# Pairing a minibinder with the edge of a kinase sheet

An exposed β-strand poses a two-part chemical problem. Its backbone offers hydrogen bonds to almost any strand that lines up beside it, so recognition also depends on side chains fitting the greasy and charged patches around it. Here that edge belongs to a vertebrate receptor protein-tyrosine kinase, and its partner is an 87-residue minibinder. Every structure and binding effect below is computed, and none is measured.

Target sequence: MSRLKDPNIIRLLAVCICSDPLCMITEYMENGDLNQFLSRHEPEGQLALISNAPTVSFSNLCYMAGQIASGMKYLSSLNFVHRDLATRNCLVGKNFTIKIADFGMSRNLYSGDYYRIQGRAVLPIRWMSWESILLGKFTTASDVWAFGVTLWEILNFCKEQPYSQLTDEQVIENTGEFFRDQKRQIYLPQPGLCPDSLYKMMLSCWRRNTKERPSFQEIHRALLE

Starting binder: GKIIEEKSYEDLTLEDVEEILEEIFDNPKQLKKMKELLRSVFKSAFKENINIQVDIEMQRGKYEYLIRIFYLSENGIPKYKVKVYKF

Co-folded model of the target and the binder:
Amino acid sequence: MSRLKDPNIIRLLAVCICSDPLCMITEYMENGDLNQFLSRHEPEGQLALISNAPTVSFSNLCYMAGQIASGMKYLSSLNFVHRDLATRNCLVGKNFTIKIADFGMSRNLYSGDYYRIQGRAVLPIRWMSWESILLGKFTTASDVWAFGVTLWEILNFCKEQPYSQLTDEQVIENTGEFFRDQKRQIYLPQPGLCPDSLYKMMLSCWRRNTKERPSFQEIHRALLE
Amino acid sequence: GKIIEEKSYEDLTLEDVEEILEEIFDNPKQLKKMKELLRSVFKSAFKENINIQVDIEMQRGKYEYLIRIFYLSENGIPKYKVKVYKF
Repeated sequence: MSRLKDPNIIRLLAVCICSDPLCMITEYMENGDLNQFLSRHEPEGQLALISNAPTVSFSNLCYMAGQIASGMKYLSSLNFVHRDLATRNCLVGKNFTIKIADFGMSRNLYSGDYYRIQGRAVLPIRWMSWESILLGKFTTASDVWAFGVTLWEILNFCKEQPYSQLTDEQVIENTGEFFRDQKRQIYLPQPGLCPDSLYKMMLSCWRRNTKERPSFQEIHRALLE
Repeated sequence: GKIIEEKSYEDLTLEDVEEILEEIFDNPKQLKKMKELLRSVFKSAFKENINIQVDIEMQRGKYEYLIRIFYLSENGIPKYKVKVYKF
């Protein structure tokens, strides 16, 4: 973490150590995590005249998603696999700036996003690729899958957990359907704000074949338009 | 839910922050080390004129705690916020 230097990766200011107690010191990001930030906002131009909630434009959503893609492009160029990319692990600064983090601390605050095996293993199954769940394989391609889910969260203003209609067990069963690829897998639905071309890009992040998923460079380019 | 208790504290001095830690920590050596660390870190943050967040994760008995300390400079005057989560 301290050797990573990129405008879209959180800066760890001091190493604190030790296993007991665990302590982390980071730069302050004034708007907190992206999940809480977007959940307090509304789409610009939709019911904005009758709501007092602050708004975020589609252009700003793409700007935030693009910064995540840029930070992930940097991490992937170093062969660093994040393993827990989600809006809860992105921090928001001034003017919709985004820095990717990974503090483990979010697991307690967002415990409903993690599946616990015998009270020990904590897995963000709703963001995990089929090969990560079934085979334990974590790669840049599985981070691309998680990015697709993260983009889905962003375009839904984090108002809904991925696969909210499914239990944890049903989410795991659905990964088996992705492996079999017989048109029975359940995809996250197209967000209302999401253009068809951008949803096609989300779907490409969830392809069964890891080699057919886009790179973060391709994703970043798509979000700049 | 998983959060049993959440407390927020605003407009604190450093002494106030240390008092909150005294109520949560049950190991005097760990508390002393944490206080020394925090004093050093906040002194550095003041010199660098930066705002920082300190997250402390610990276990006490059956419960887990997340303690978030925000160091903020307002008009050159340090202000602290603390959020304590008990799980």

The binder's second strand pairs with the target backbone at L22, M24 and T26, and the loop before it bonds to target Y28. On one side, the binder's second helix covers target P21, C23 and I25. On the other, its sheet meets target M105, N108 and L109. Each design modifies the incumbent, the best binder so far, and all substitutions refer to the binder.

## N51Y/L66F

Relative to the starting binder, N51Y/L66F is predicted to bind worse. Loop residue Y51 keeps the asparagine's backbone hydrogen bond and packing with target Y28, finding no new partner. In the third strand, L66 touches target M105 and L109, whereas F66 reaches only M105. A flat ring may fit here less well than a branched chain, though either substitution could be responsible.

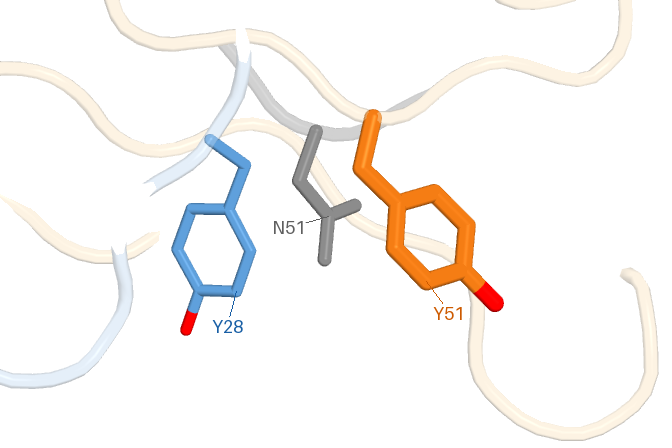
N51Y beside target Y28, with the old side chain gray, the new one orange and target residues blue. Dashes in these pictures mark polar contacts in a single prediction; the text counts only contacts that most of the models share.

## V41L

Introduced into the binder, V41L lowers the predicted affinity. Both valine and leucine rest against target I25 from the second helix, so the contacts do not explain the loss. Perhaps the space suits valine's shorter reach.

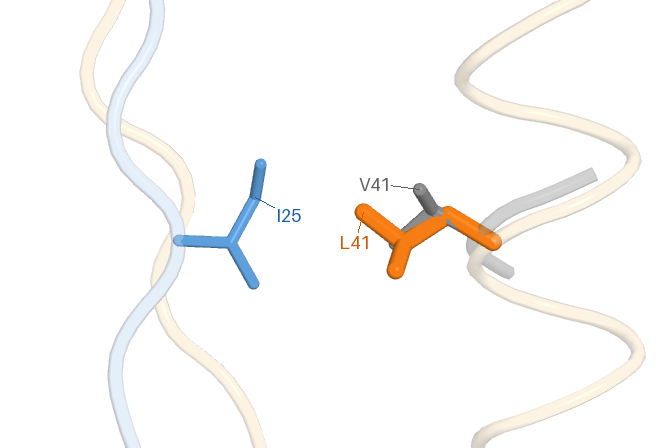
V41L beside target I25.

## F25V/D55F

The F25V/D55F design is probably a worse binder, by prediction. On the pairing strand, F55 keeps its backbone bond to target M24 and adds target F103 to the existing M105 contact. Binder Q53 also picks up target Y28. Loop residue V25, however, loses phenylalanine's contact with target P21. Aromatic rings stack well on proline, and that loss may outweigh the gains.

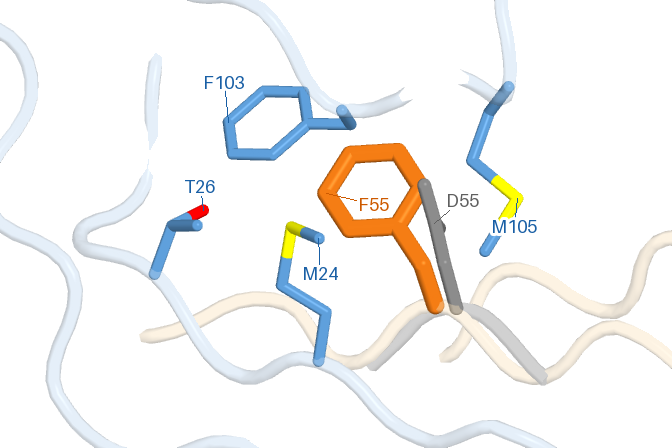
D55F with target M24, T26, F103 and M105.

## Q53I/D55L

What Q53I/D55L does to modelled binding is weaken it. Both strand positions keep their backbone bonds and gain packing, I53 against target T26 and Y28, and L55 against T26. Yet the whole binder shifts. New contacts form elsewhere, but binder M34 leaves target P21, V54 leaves target I25, and E64 loses its hydrogen bond to target N108. Local hydrophobic gains may come at the expense of the overall fit.

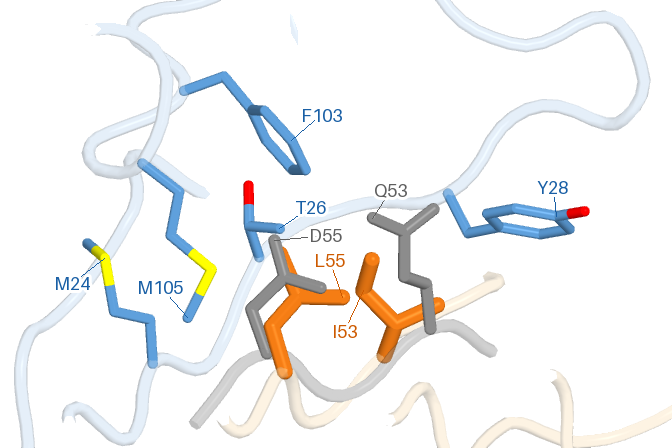
Q53I/D55L with target M24, T26, Y28, F103 and M105.

## E57L

Compared with the incumbent, E57L is expected to bind better. This strand position retains its backbone bond to target L22 and its packing on M105. It gives up a hydrogen bond to target N108, and binder D55 slips off M105. The likely explanation is that leucine suits these greasy neighbours better than a carboxylate, which is costly to strip of water. E57L is carried forward.

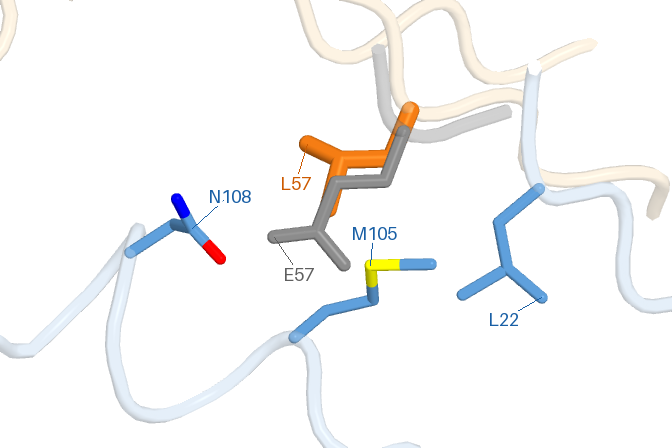
E57L with target L22, M105 and N108.

## N51F/Q53H

With N51F/Q53H in the binder, predicted affinity falls sharply. F51 preserves the asparagine's contacts with target Y28, while H53 keeps the backbone bond to target T26 and adds packing on Y28 and F103. Binder I52, between them, loses target I25, though Q30 and D55 gain contacts elsewhere. Two rings near Y28 may disturb this end of the strand, but the contacts hardly account for so large a drop.

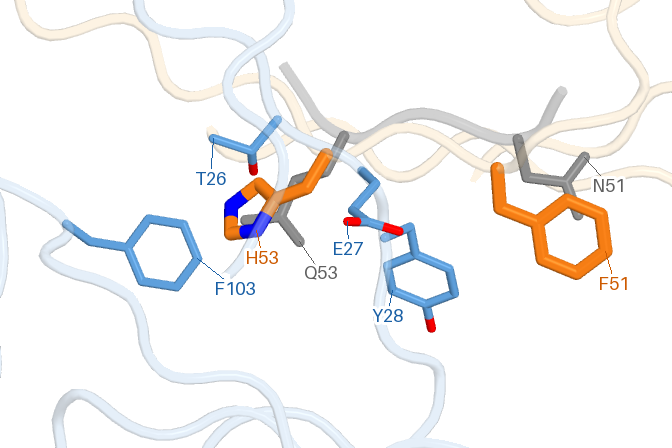
N51F/Q53H with target T26, E27, Y28 and F103.

## I50E/V54A

The computed verdict on I50E/V54A is a better binder. Loop residue I50 only grazes target L13, whereas E50 forms a salt bridge with target R11. On the strand, the smaller A54 still touches target I25. Packing rearranges nearby: binder L37 gains I25 as I52 loses it, and Q30 replaces M34 on target P21. The charge pair is a plausible source of the gain, although neither substitution is tested alone. Both join the incumbent.

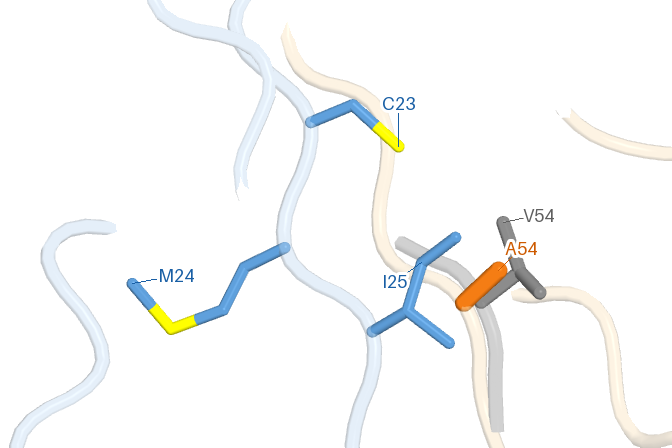
V54A with target C23, M24 and I25.

## G1Y/F25Q/Q53D

The predicted effect of G1Y/F25Q/Q53D is to weaken binding greatly. At the binder's N-terminus, Y1 gains packing and a hydrogen bond with target R116, which glycine scarcely reaches. Q25 abandons target P21, and D53 retains only the backbone bond to target T26. Losing the ring on proline could contribute, as could placing aspartate, a poor strand former, in the pairing strand.

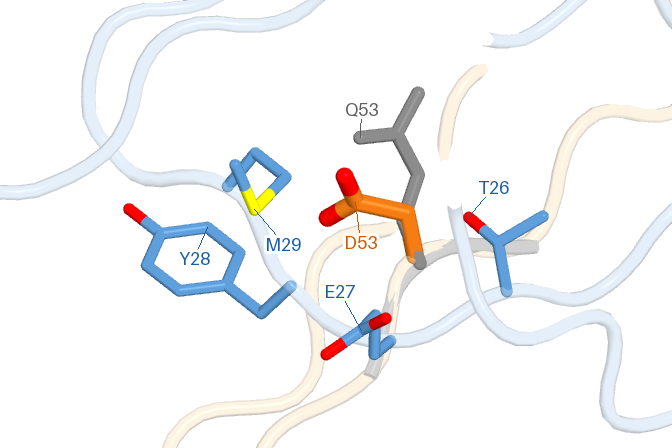
Q53D with target T26, E27, Y28 and M29.

## F25K/E50W/L57A

Against the incumbent, F25K/E50W/L57A is predicted to bind far worse. K25 only brushes target P21, and W50 trades the salt bridge for packing on target R11 and L13. In the incumbent, L57 lies against target L22 and N108; A57 keeps the backbone bond but packs only on M105. Binder E64 also loses its bond to N108. With three features altered together, the blame cannot be divided.

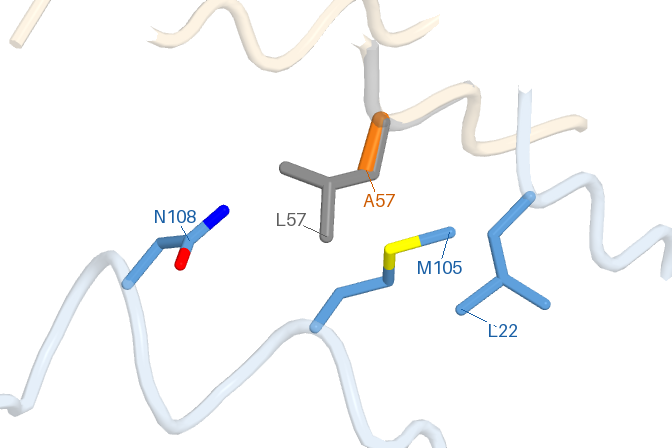
L57A with target L22, M105 and N108.

## Q30Y/A54L/F87H

Introducing Q30Y/A54L/F87H severely compromises the modelled affinity. In the second helix, Q30 hydrogen-bonds to the backbone of target D20 and touches P21, while Y30 merely leans on D20. L54 reaches target C23 as well as I25, but binder L37 loses I25, which suggests crowding. At the C-terminus, the more polar H87 keeps target N108 and loses phenylalanine's hydrophobic contact with L109. Any of these may matter.

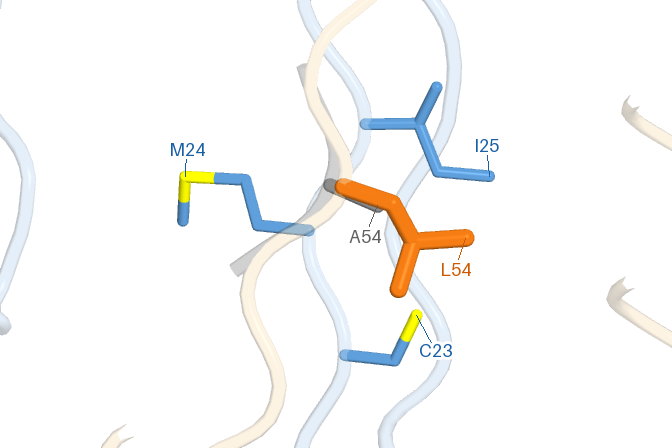
A54L with target C23, M24 and I25.

## Q53H/L72I

Q53H/L72I is probably a neutral change in predicted binding, and the incumbent stays. H53 keeps its backbone bond to target T26 and adds F103, while third-strand I72 covers target Y28 as leucine does. Histidine thus seems tolerable at 53. That casts suspicion on N51F in the earlier pairing, though the surrounding sequence differs.

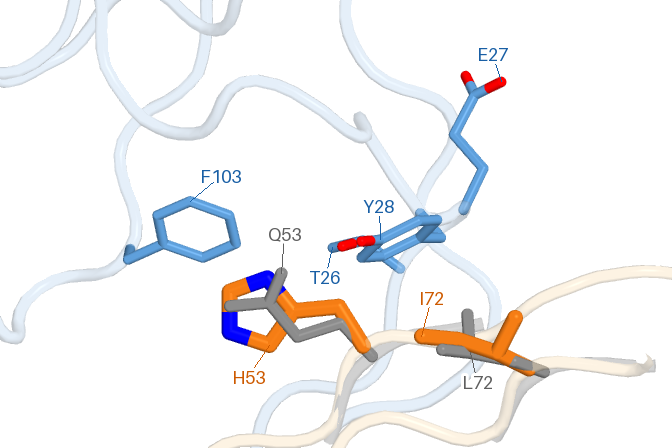
Q53H/L72I with target T26, E27, Y28 and F103.

## S8T/L37F/M58H

What S8T/L37F/M58H does to computed binding is strengthen it. In the second helix, L37 touches only target I25, whereas F37 spans C16, C23 and I25, a broad nonpolar patch suited to a ring. On the pairing strand, H58 exchanges methionine's packing on target P21 for a hydrogen bond to D20. Binder M34 regains P21, and I52 takes over I25 from A54. First-strand position 8 has no lasting target contact either way, so the other two are likelier contributors. All three are kept.

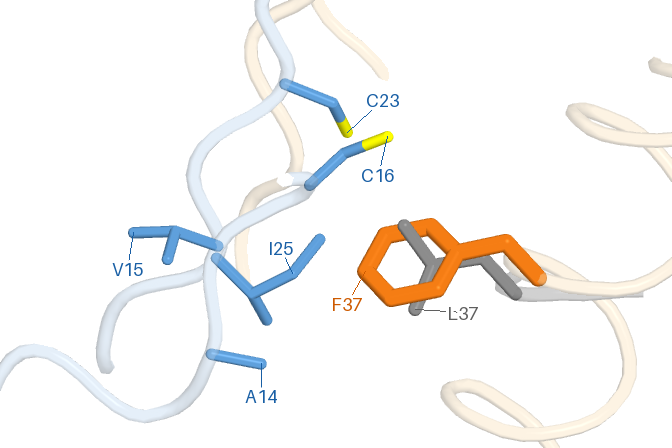
L37F with target A14, V15, C16, C23 and I25.

## F25M/I52K/L72A

Relative to this incumbent, F25M/I52K/L72A is expected to bind much worse. M25 still touches target P21. K52 keeps target L13 but loses I25, and A72 is almost out of reach of target Y28. The salt bridge from binder E50 to target R11 also disappears, perhaps because the new lysine brings a competing positive charge. Thinner hydrophobic cover at this end of the interface is another plausible cost.

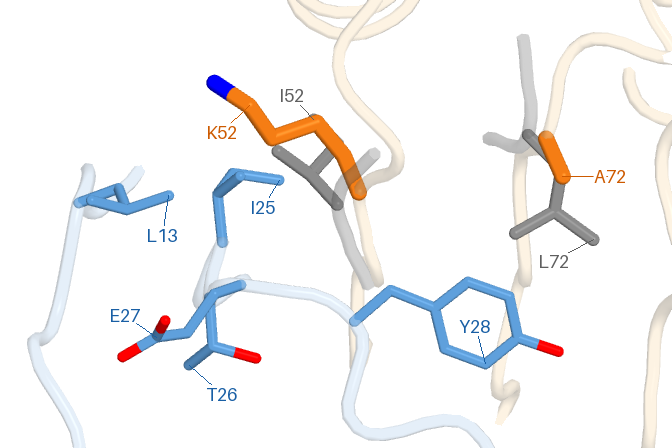
I52K/L72A with target L13, I25, T26, E27 and Y28.

## L14Q/R60S

Placed in the binder, L14Q/R60S leaves predicted affinity about the same and is not adopted. Position 14 in the first helix and position 60 in the second strand have no persistent target contact before or after, which fits the outcome. Binder H58 gains a contact with target P21 without evident benefit.

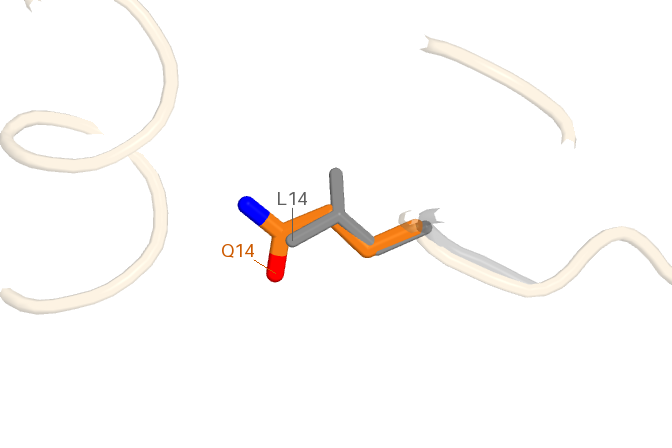
L14Q, with no target residue near enough to be drawn.

## E50L/H58A

E50L/H58A comes out as a worse binder in the prediction. L50 loses the salt bridge to target R11 and finds no replacement. A58 touches target P21 but cannot make histidine's hydrogen bond to D20, and binder L57 loses target N108. The result supports a role for the polar contacts at the two ends of the strand, without separating them.

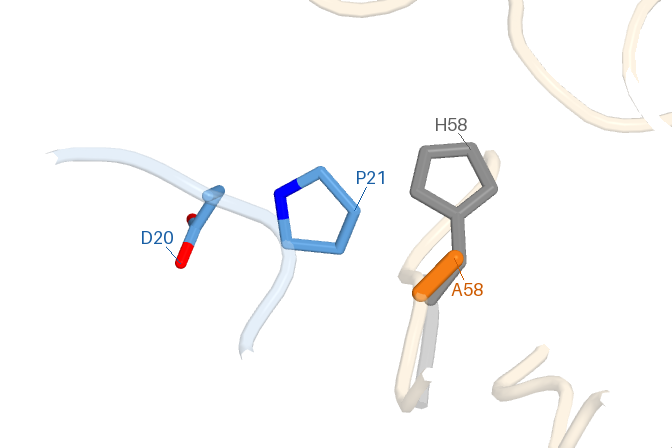
H58A with target D20 and P21.

## A54V/L66Y

The modelled effect of A54V/L66Y is weaker binding. Restoring valine turns a marginal contact with target I25 into packing, but binder M34 loses target C23. Y66 touches both target M105 and L109, as leucine does. Both designs with a ring at 66 therefore fare worse, and loss of the L109 contact cannot explain both. Excess bulk at 54 or 66 is a possible cause.

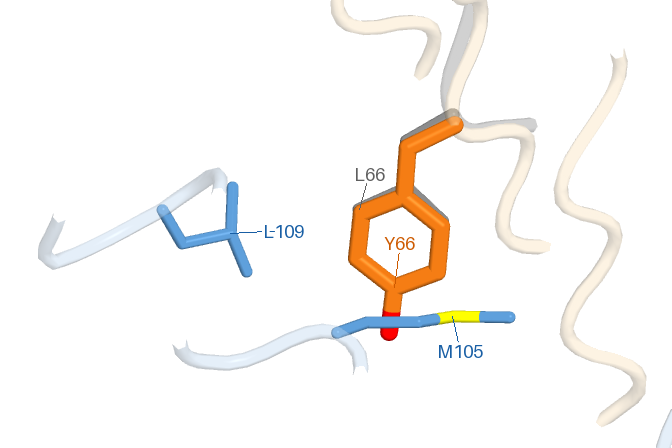
L66Y with target M105 and L109.

## L38Q

Compared with the incumbent, L38Q is predicted to bind worse. Neither side chain holds a contact with the target, but neighbouring binder F37 loses target C16. Leucine may support the second helix from behind, positioning the ring in a way that polar glutamine does not.

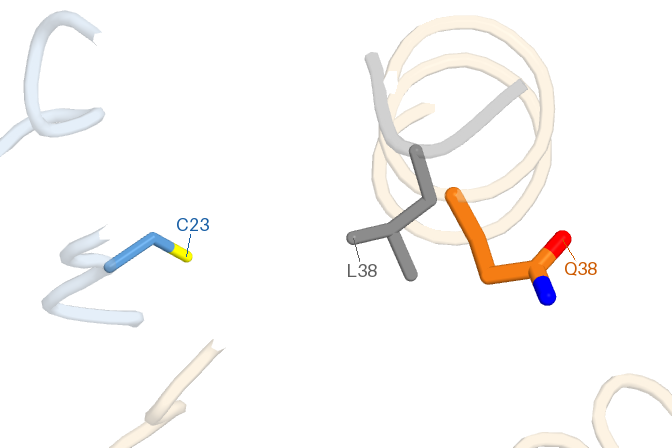
L38Q near target C23.

## The resulting binder

The best design overall carries S8T/L37F/I50E/V54A/E57L/M58H. It is predicted to bind far better than the starting binder, and its interface is modelled with confidence.

Final binder: GKIIEEKTYEDLTLEDVEEILEEIFDNPKQLKKMKEFLRSVFKSAFKENENIQADILHQRGKYEYLIRIFYLSENGIPKYKVKVYKF

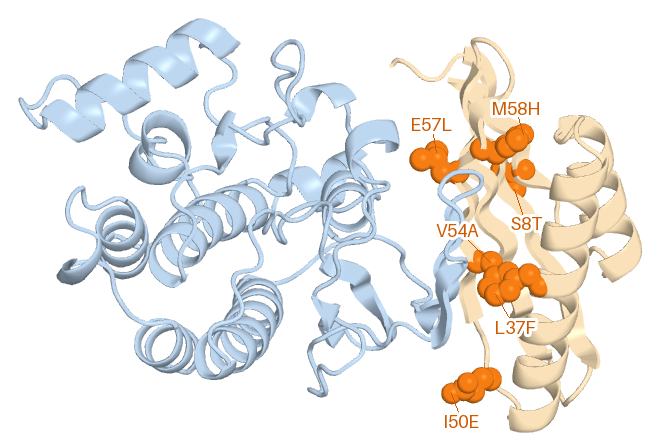
The final complex, with the target pale blue, the binder pale orange and side chains that differ from the start as orange spheres.

## What this target wants

The predictions favor a binder that pairs its backbone with target L22, M24, T26 and Y28 through positions 57, 55, 53 and 51. At 57 they prefer leucine to glutamate, the only gain traced to a single substitution. They also favor polar partners at both ends: glutamate at 50 for target R11, and histidine at 58 and glutamine at 30 for target D20.

Across target C16, P21, C23 and I25, the favored surface is hydrophobic and closely fitted. It has phenylalanines at binder 25 and 37, methionine at 34, isoleucines at 52 and 56, and the smaller V41 and A54, with L38 apparently in support. Target Y28 is covered by binder F70 and an aliphatic residue at 72. Target M105, N108 and L109 meet binder L66, Y85 and F87, with E64 hydrogen-bonding to N108.

The predictions argue against lengthening V41 or making L38 polar. Less firmly, because these changes come in combinations, they disfavor rings at 51 and 66, bulk at 54, large hydrophobes at 55, lysine at 52, alanine at 57 or 72, and replacing F25. Extra contacts alone are a poor guide here, since several designs gain them and still lose predicted affinity.